# Side-chain substitutions in a minibinder against an archaeal I42 family protein

A site that mixes nonpolar side chains, acidic groups and polar backbone poses a chemical problem: a binder must cover the nonpolar surface while compensating polar groups for the water they lose. The target here is a protease inhibitor I42 family protein from Euryarchaeota, possibly a single domain of it, and the binder has 65 residues. All structures and binding effects below, however plausible, are computed rather than measured.

Target sequence: MLGAMLLLSGCTTQPAGTPTATPTATPMPTTAVPTTTVPINMTDFDVYNETANNTTATIPLGSGGLMVRLIENPSTGYSWNATVTSGLTIVDDAFEQNPASQGMAGAPGTHYWILSGTAAGQQKFSAIYMRPWENVTGTEDTFVLNILVE

Starting binder: QPPYYYFDFGGVKFELPEPVEFDESFKEKLKKIYIFFKKKGNLELLYKVLSFRIYRYIRRLRRRQ

Computed backbone of the complex, before any changes:
């Protein structure tokens, strides 16, 4: 019983479960911004593929974004040449190999674009599937997504 | 909940499901994205784009394992 006194002495005082300590922030660049933790998951972009051709999507002005993903096989020399109206910005784009075909030469993948709405109103994302060194002939595969920014 | 790993970039910590060594070419891509959004002042969208790029990088690694 007397040995329990030492255990009692050692076991008390601070309330448990109070989220009092802010974790020490990782060093940041010159201008301090509060430390923010961001989970990495598939982000909550609405994703549009070939089935959305000639349809309309809506995104909020400024903070909103959406993703277009189209099949692309760059080993053929073909790629999507995309343009947007002035109220949209392409904020990121890249080619992704299909995971099942990594290491396979000549396999197709997808090209994605992340778009931001920078002016309110009817906007448009347009893309043409072509070899960039060739002239447009009018026979190319095309994609259009109309985008209402509001 | 599993222990979290972090990647410090662009003034935030991205939570990773596993330890990852990002190659230099990928870090350069993230830096270019960061500079683009700093000029535009759209931090919310910046973090979504960075999070997506990091997520895709890790998925490619997992499928090669």
């Amino acid at each position: 019983m007397l040995g329990a006194m030492l255990l009692l002495s050692g076991c008390t005082t601070q309330p448990a479960g109070t989220p009092t300590a802010t974790p020490t922030a990782t060093p940041m660049p010159t201008t301090a911004v509060p430390t923010t933790t961001v989970p990495i998951n598939m982000t909550d972009f609405d994703v549009y593929n070939e089935t959305a051709n000639n349809t309309t999507a809506t995104i909020p002005l400024g903070s909103g974004g959406l993703m277009v993903r189209l099949i692309e096989n760059p080993s053929t020399g073909y790629s999507w040449n995309a343009t947007v109206t002035s109220g949209l910005t392409i904020v990121d784009d890249a080619f992704e190999q299909n995971p099942a075909s990594q290491g396979m030469a000549g396999a197709p993948g997808t090209h994605y674009w992340i778009l931001s709405g920078t002016a309110a109103g009817q906007q448009k994302f347009s893309a043409i599937y072509m070899r960039p060194w060739e002239n447009v002939t009018g026979t190319e595969d095309t994609f259009v997504l109309n985008i209402l920014v509001e | 909940q599993p222990p979290y790993y972090y990647f410090d970039f662009g003034g935030v910590k991205f939570e990773l499901p596993e330890p990852v060594e990002f190659d230099e070419s990928f870090k350069e891509k993230l830096k270019k994205i960061y500079i683009f959004f700093k000029k535009k002042g759209n931090l919310e969208l910046l973090y979504k784009v960075l999070s997506f790029r990091i997520y895709r990088y890790i998925r490619r690694l997992r499928r090669r394992q």

The starting binder has no reliably modelled position on the target and serves as the current lead until another design replaces it. Substitutions always refer to the binder.

## The binder's second helix and second strand

In step 1, Lys48Gln/Arg56Lys/Arg63Lys is predicted to impair binding. All three substitutions lie in the second helix, where they remove one positive charge and exchange two guanidinium groups for amines. Neither design docks convincingly, so contacts cannot explain the decline.

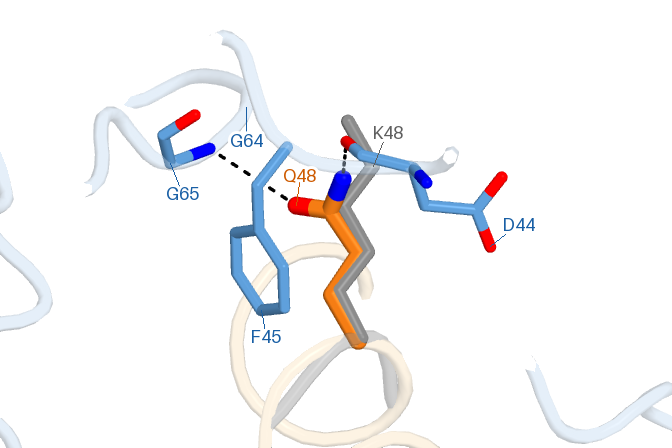
Lys48Gln near target Asp44, Phe45, Gly64 and Gly65, with the old side chain gray, the new one orange and the target's residues blue. The close-ups each come from a single predicted structure, whose polar contacts are dashed; the text follows the consensus of the predictions, so the two can differ.

Step 2, Tyr55Trp/Ile58Val/Arg60Lys in the same helix, is predicted to leave binding about unchanged. The model now places Trp55 against target Ile40, Asn41 and Met42, and Val58 against Ile40, while Lys60 finds no consistent partner. This packing brings no clear advantage, and the starting design remains the current lead.

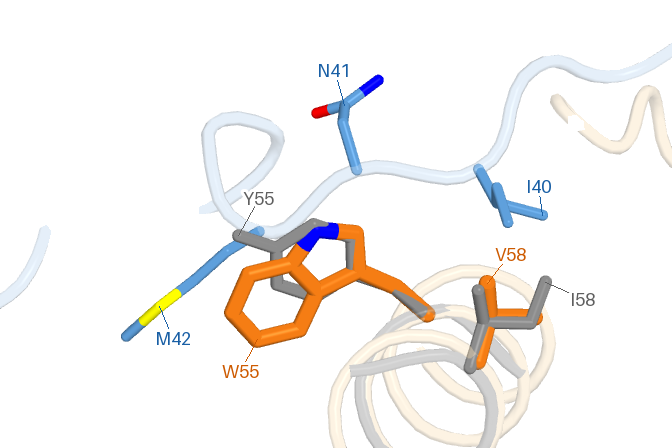
Tyr55Trp/Ile58Val with target Ile40, Asn41 and Met42.

Phe14Met/Glu44Phe/Phe52Leu, in step 3, is predicted to be harmless. It trades aromatic rings for aliphatic chains in the second strand and second helix, and replaces a helix acid with a ring. The binder still lacks a dependable position, and the set is dropped.

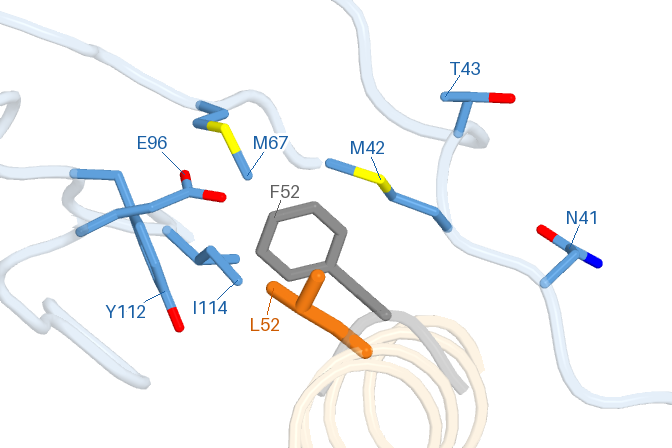
Phe52Leu amid target Met42, Met67, Tyr112 and Ile114.

## The target's strands and the binder elements facing them

In step 4, Ile33Lys in the first helix is predicted to improve binding. The binder now docks, with Lys33 lying against target Asp92, forming a salt bridge with it and hydrogen bonding to the backbone of Val91. Isoleucine can make neither polar interaction, so the amine probably helps fix the binder in place. This design becomes the current lead.

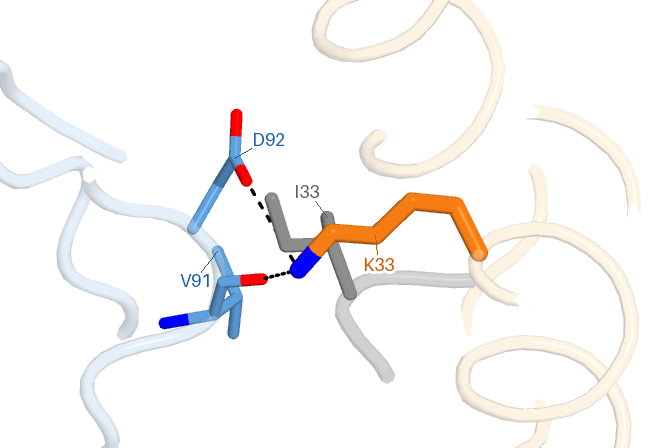
Ile33Lys with target Val91 and Asp92.

Step 5, Tyr5Phe/Val49Tyr/Ser51Glu, gives a poorer predicted binder. In the current lead, Tyr5 of the first strand has no lasting target contact. In the second helix, Val49 rests on target Asp92 and Ile114, and Ser51 hydrogen bonds to the backbone of Pro39 and Asn41. The variant loses reliable docking. Larger side chains may crowd these two contact sites, but no single substitution can be blamed.

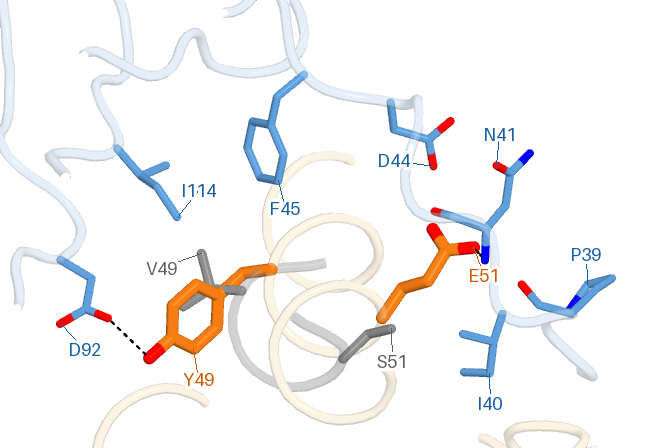
Val49Tyr/Ser51Glu with target Pro39, Asn41, Asp92 and Ile114.

Lys33Phe, in step 6, is predicted to weaken binding. The ring only grazes target Val91, and the hydrogen bond and salt bridge disappear. The binder moves, bringing its Leu45 onto target Ser116 and its Phe52 onto Ile114, but this packing apparently cannot replace the polar interactions.

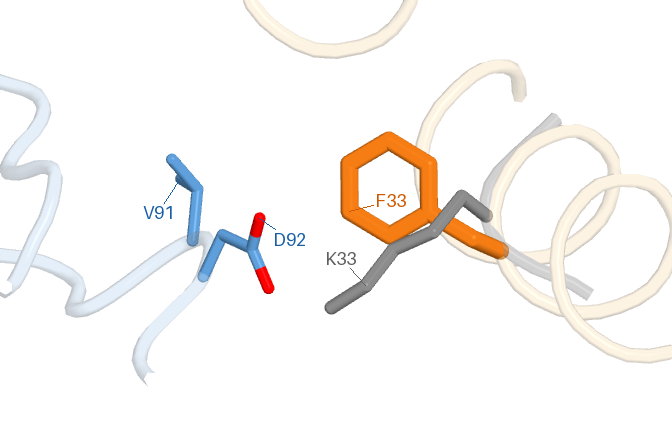
Lys33Phe beside target Val91 and Asp92.

For Lys13Arg in step 7, predicted binding is essentially the same. This second-strand residue keeps its backbone hydrogen bonds with target Thr36 and Val38. As the binder shifts, the side chain stays on Thr37 and exchanges Thr35 for Pro34, which binder Asp8 also reaches. Strand pairing uses main-chain atoms, which may explain the tolerance. Lys13 is retained.

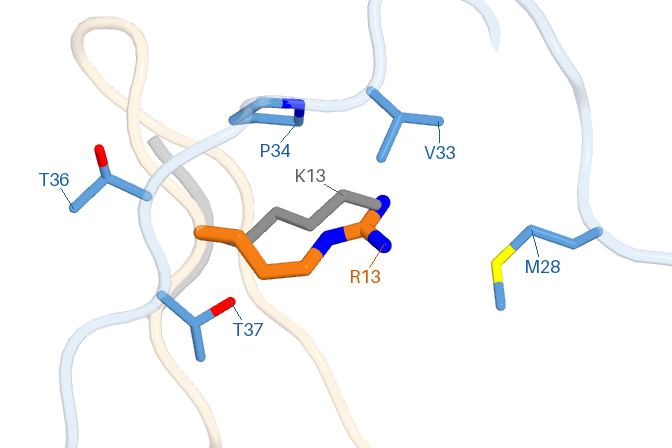
Lys13Arg near target Pro34, Thr36 and Thr37.

Step 8, Lys33Arg, is predicted to be harmful. Arginine preserves the hydrogen bond to target Val91 and the salt bridge with Asp92, but loses the packing against Asp92, and the binder is displaced. Positive charge alone therefore seems insufficient, and the slimmer lysine may fit better than a broad guanidinium group.

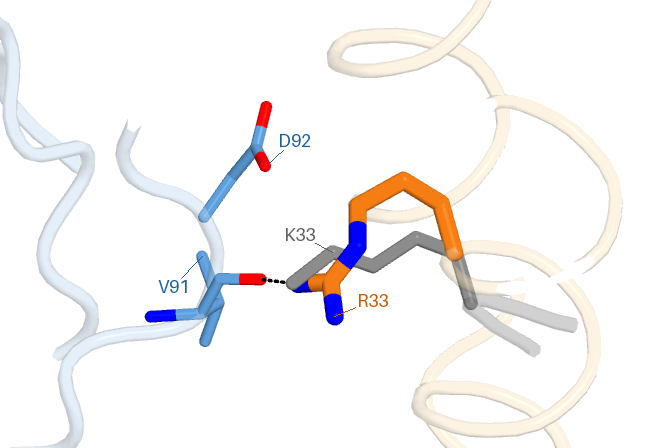
Lys33Arg with target Val91 and Asp92.

In step 9, Phe37Tyr is predicted to impair binding. Phe37, a turn along the first helix from Lys33, sits against target Val91, whereas the tyrosine variant has no dependable docked position. The added hydroxyl may be too bulky or too polar for this nonpolar contact.

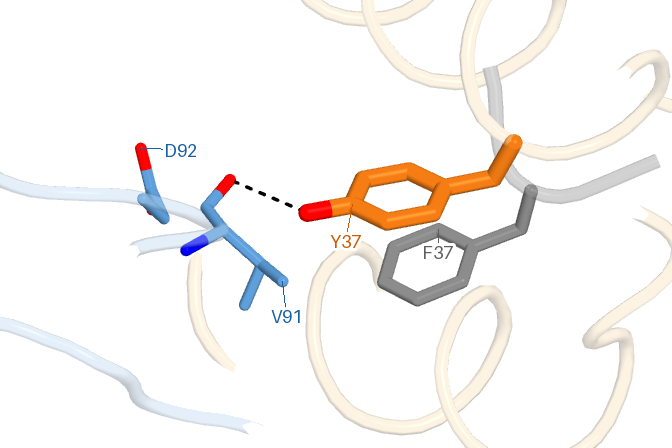
Phe37Tyr near target Val91 and Asp92.

## The second helix and its neighbouring loops

Arg63Asn, in step 10, is predicted to be harmless. Both side chains touch target Pro99 from the end of the second helix, so this contact does not appear to need a charge. The current lead is kept.

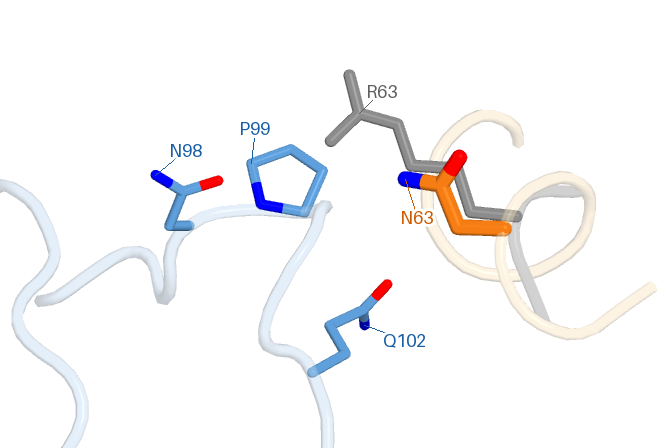
Arg63Asn with target Asn98, Pro99 and Gln102.

Step 11, Ser51Ala, has little predicted effect on binding. Alanine gives up the hydrogen bonds to the backbone of target Pro39 and Asn41 and only brushes Val38, Pro39 and Ile40. Binder Phe52 also loses contact with target Met42. The hydroxyl seems dispensable in this design, though serine stays.

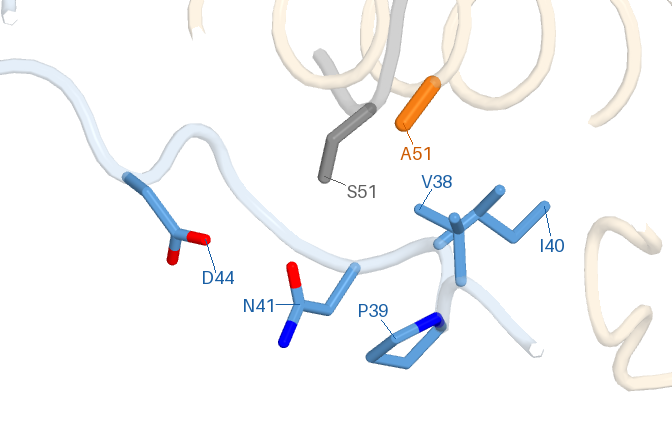
Ser51Ala with target Val38, Pro39, Ile40 and Asn41.

In step 12, Glu44Gln is predicted to be neutral. Glu44, early in the second helix, scarcely reaches target Ser63, and glutamine makes no persistent contact as the binder shifts. With little interaction to lose, the charge seems unimportant here, and the substitution is not adopted.

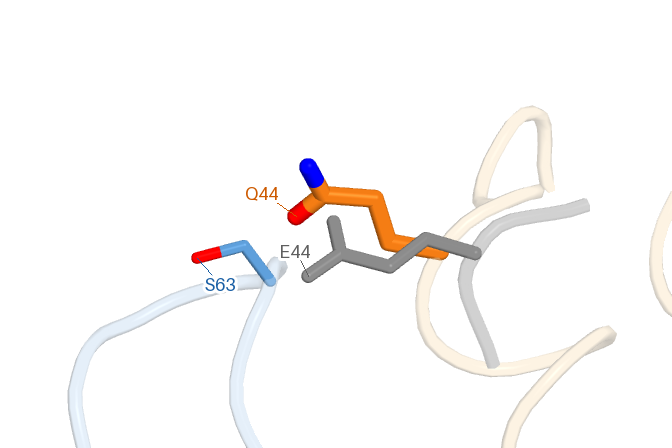
Glu44Gln near target Ser63.

Step 13, Pro17Glu/Phe52Tyr/Tyr55Lys, is predicted to strengthen binding. In the loop after the second strand, Glu17 replaces proline's packing on target Ile40 with a hydrogen bond to Asn41. Tyr52 leaves Met42, stays on Met67 and Tyr112, and gains hydrogen bonds to Arg69 and Glu96. Lys55 gives up tyrosine's contacts with Asn41 and Met42, keeps Ile40 and forms a salt bridge with Asp44.

The binder also shifts, and its Glu15 pairs with the backbone of target Ile40. Binder Lys48 loses its packing on target Asp44, and binder Ser51 its bond to Pro39. Better matching of polar groups plausibly accounts for the gain, but it cannot be assigned to one substitution. All three enter the current lead.

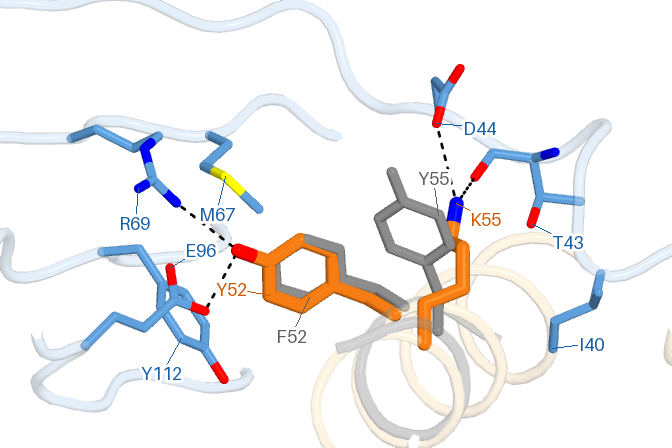
Phe52Tyr/Tyr55Lys with target Ile40, Asp44, Met67, Arg69, Glu96 and Tyr112.

Arg64Gln, in step 14, is predicted to make little difference to binding. At the tip of the second helix, arginine has no stable partner and glutamine just reaches target Gln102. Binder Lys55 gains a hydrogen bond to the backbone of target Ile40, without evident benefit. Arg64 stays.

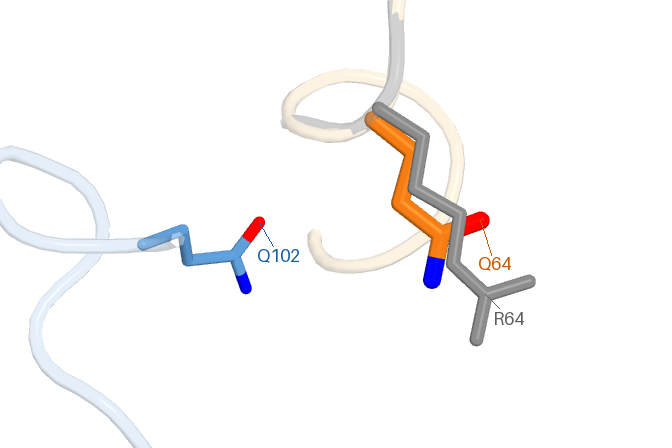
Arg64Gln near target Gln102.

## The paired strand and the junction between the helices

Step 15 applies Lys13Arg to the current lead, and it is predicted to be harmless. The binder shifts and the side chain moves from target Thr35 to Thr37, while backbone pairing with Thr36 and Val38 persists. The main chain again seems to matter most, and lysine is kept.

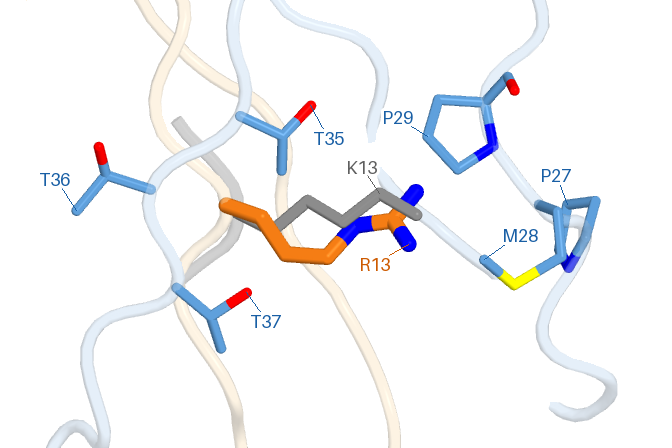
Lys13Arg with target Thr35, Thr36 and Thr37.

With Glu44Gly in step 16, predicted binding holds about level. The faint contact with target Ser63 vanishes, the binder moves, and its Lys55 hydrogen bonds to the backbone of target Ile40. As in step 12, the glutamate side chain appears to contribute little, and the current lead stands.

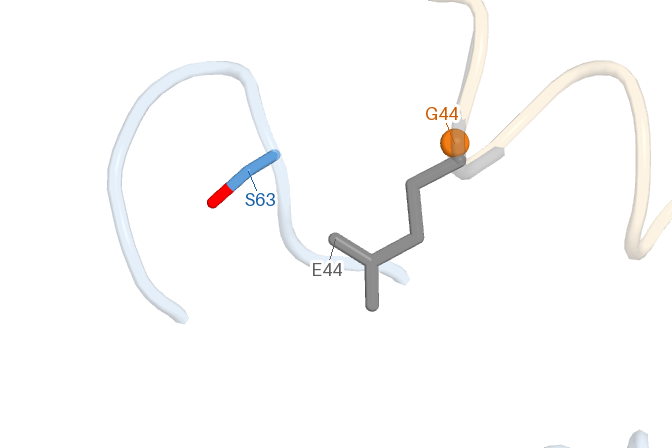
Glu44Gly near target Ser63.

In step 17, Lys48Gln on its own is predicted to be neutral. Lysine lies on target Thr43 and Phe45 and hydrogen bonds to the backbone of Asp44. Glutamine lies on Met42 and Phe45 and bonds to the backbone of Thr43. In the shifted complex, binder Tyr4 reaches target Ile40, while binder Glu15 packs against Pro39 and trades its main-chain pairing with Ile40 for another hydrogen bond to that backbone. Binder Val12 and Glu17 lose their contacts with target Val38 and Asn41, respectively. Gains and losses apparently cancel, and Lys48 remains.

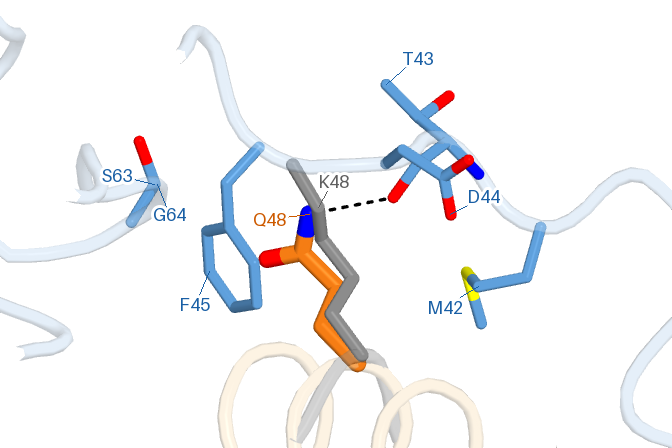
Lys48Gln with target Met42, Thr43, Asp44 and Phe45.

Step 18, Phe37Leu, is predicted to improve binding by a large margin. Leucine rests on target Val91, as phenylalanine does, so the contact changes lie elsewhere. Binder Asn42 gains a hydrogen bond to the backbone of target Ser63, binder Glu44 lies against Gly64 and bonds to its backbone, and binder Leu45 leaves target Phe45. The smaller nonpolar side chain may let the junction between the helices settle against this target loop, which would also fit the poorer prediction for tyrosine. The substitution is adopted.

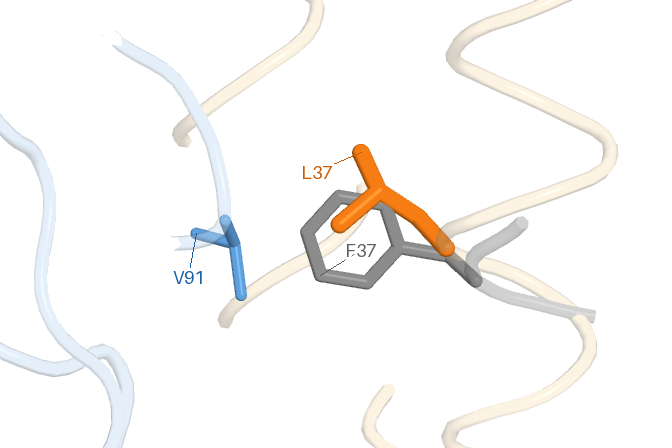
Phe37Leu against target Val91.

## What the target favors

The best design overall carries Pro17Glu/Ile33Lys/Phe37Leu/Phe52Tyr/Tyr55Lys. It is a far better predicted binder than the starting design, and its interface is modelled with confidence.

Final binder: QPPYYYFDFGGVKFELEEPVEFDESFKEKLKKKYIFLKKKGNLELLYKVLSYRIKRYIRRLRRRQ

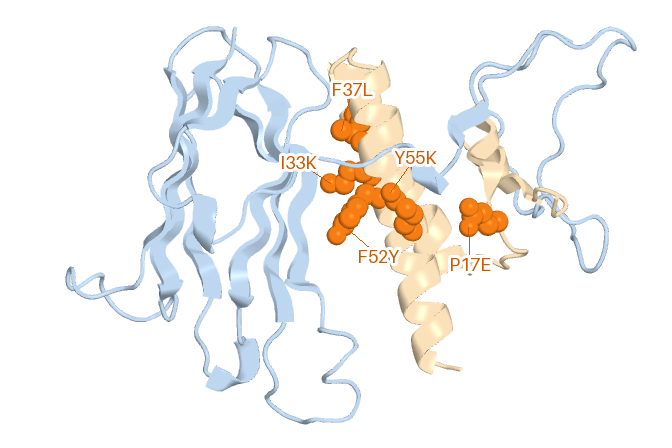
The final complex, with the target pale blue, the binder pale orange and the side chains that differ from the start as orange spheres.

The predictions favor a binder that joins strand pairing to close helix contacts. Binder Lys13 and Glu15 pair through their backbones with target Thr36, Val38 and Ile40, while nonpolar Val12, Phe14 and Leu16 cover the Val38 and Ile40 patch. Around target Val91 and Asp92, the clearest preferences are lysine at binder position 33 and a compact nonpolar leucine at 37.

Along the second helix, the modelled interface pairs basic residues with target acids: Arg53 with Asp92, Lys55 with Asp44, and Arg56 and Arg59 with Glu96. Binder Tyr52 supplies both a ring for packing and a hydroxyl for hydrogen bonding. Tyr52, Lys55 and Glu17 are favored as a set, and the roles of these arginines rest on modelled contacts alone.

Binder positions 13, 44, 48, 63 and 64 tolerate the single substitutions tried, as does 51 with alanine, although Glu44 is varied only before it engages target Gly64. The predictions argue against isoleucine, phenylalanine or arginine at 33 and against aromatic rings at 37. They also suggest caution with larger side chains at 49 and 51, which are tested only in combination.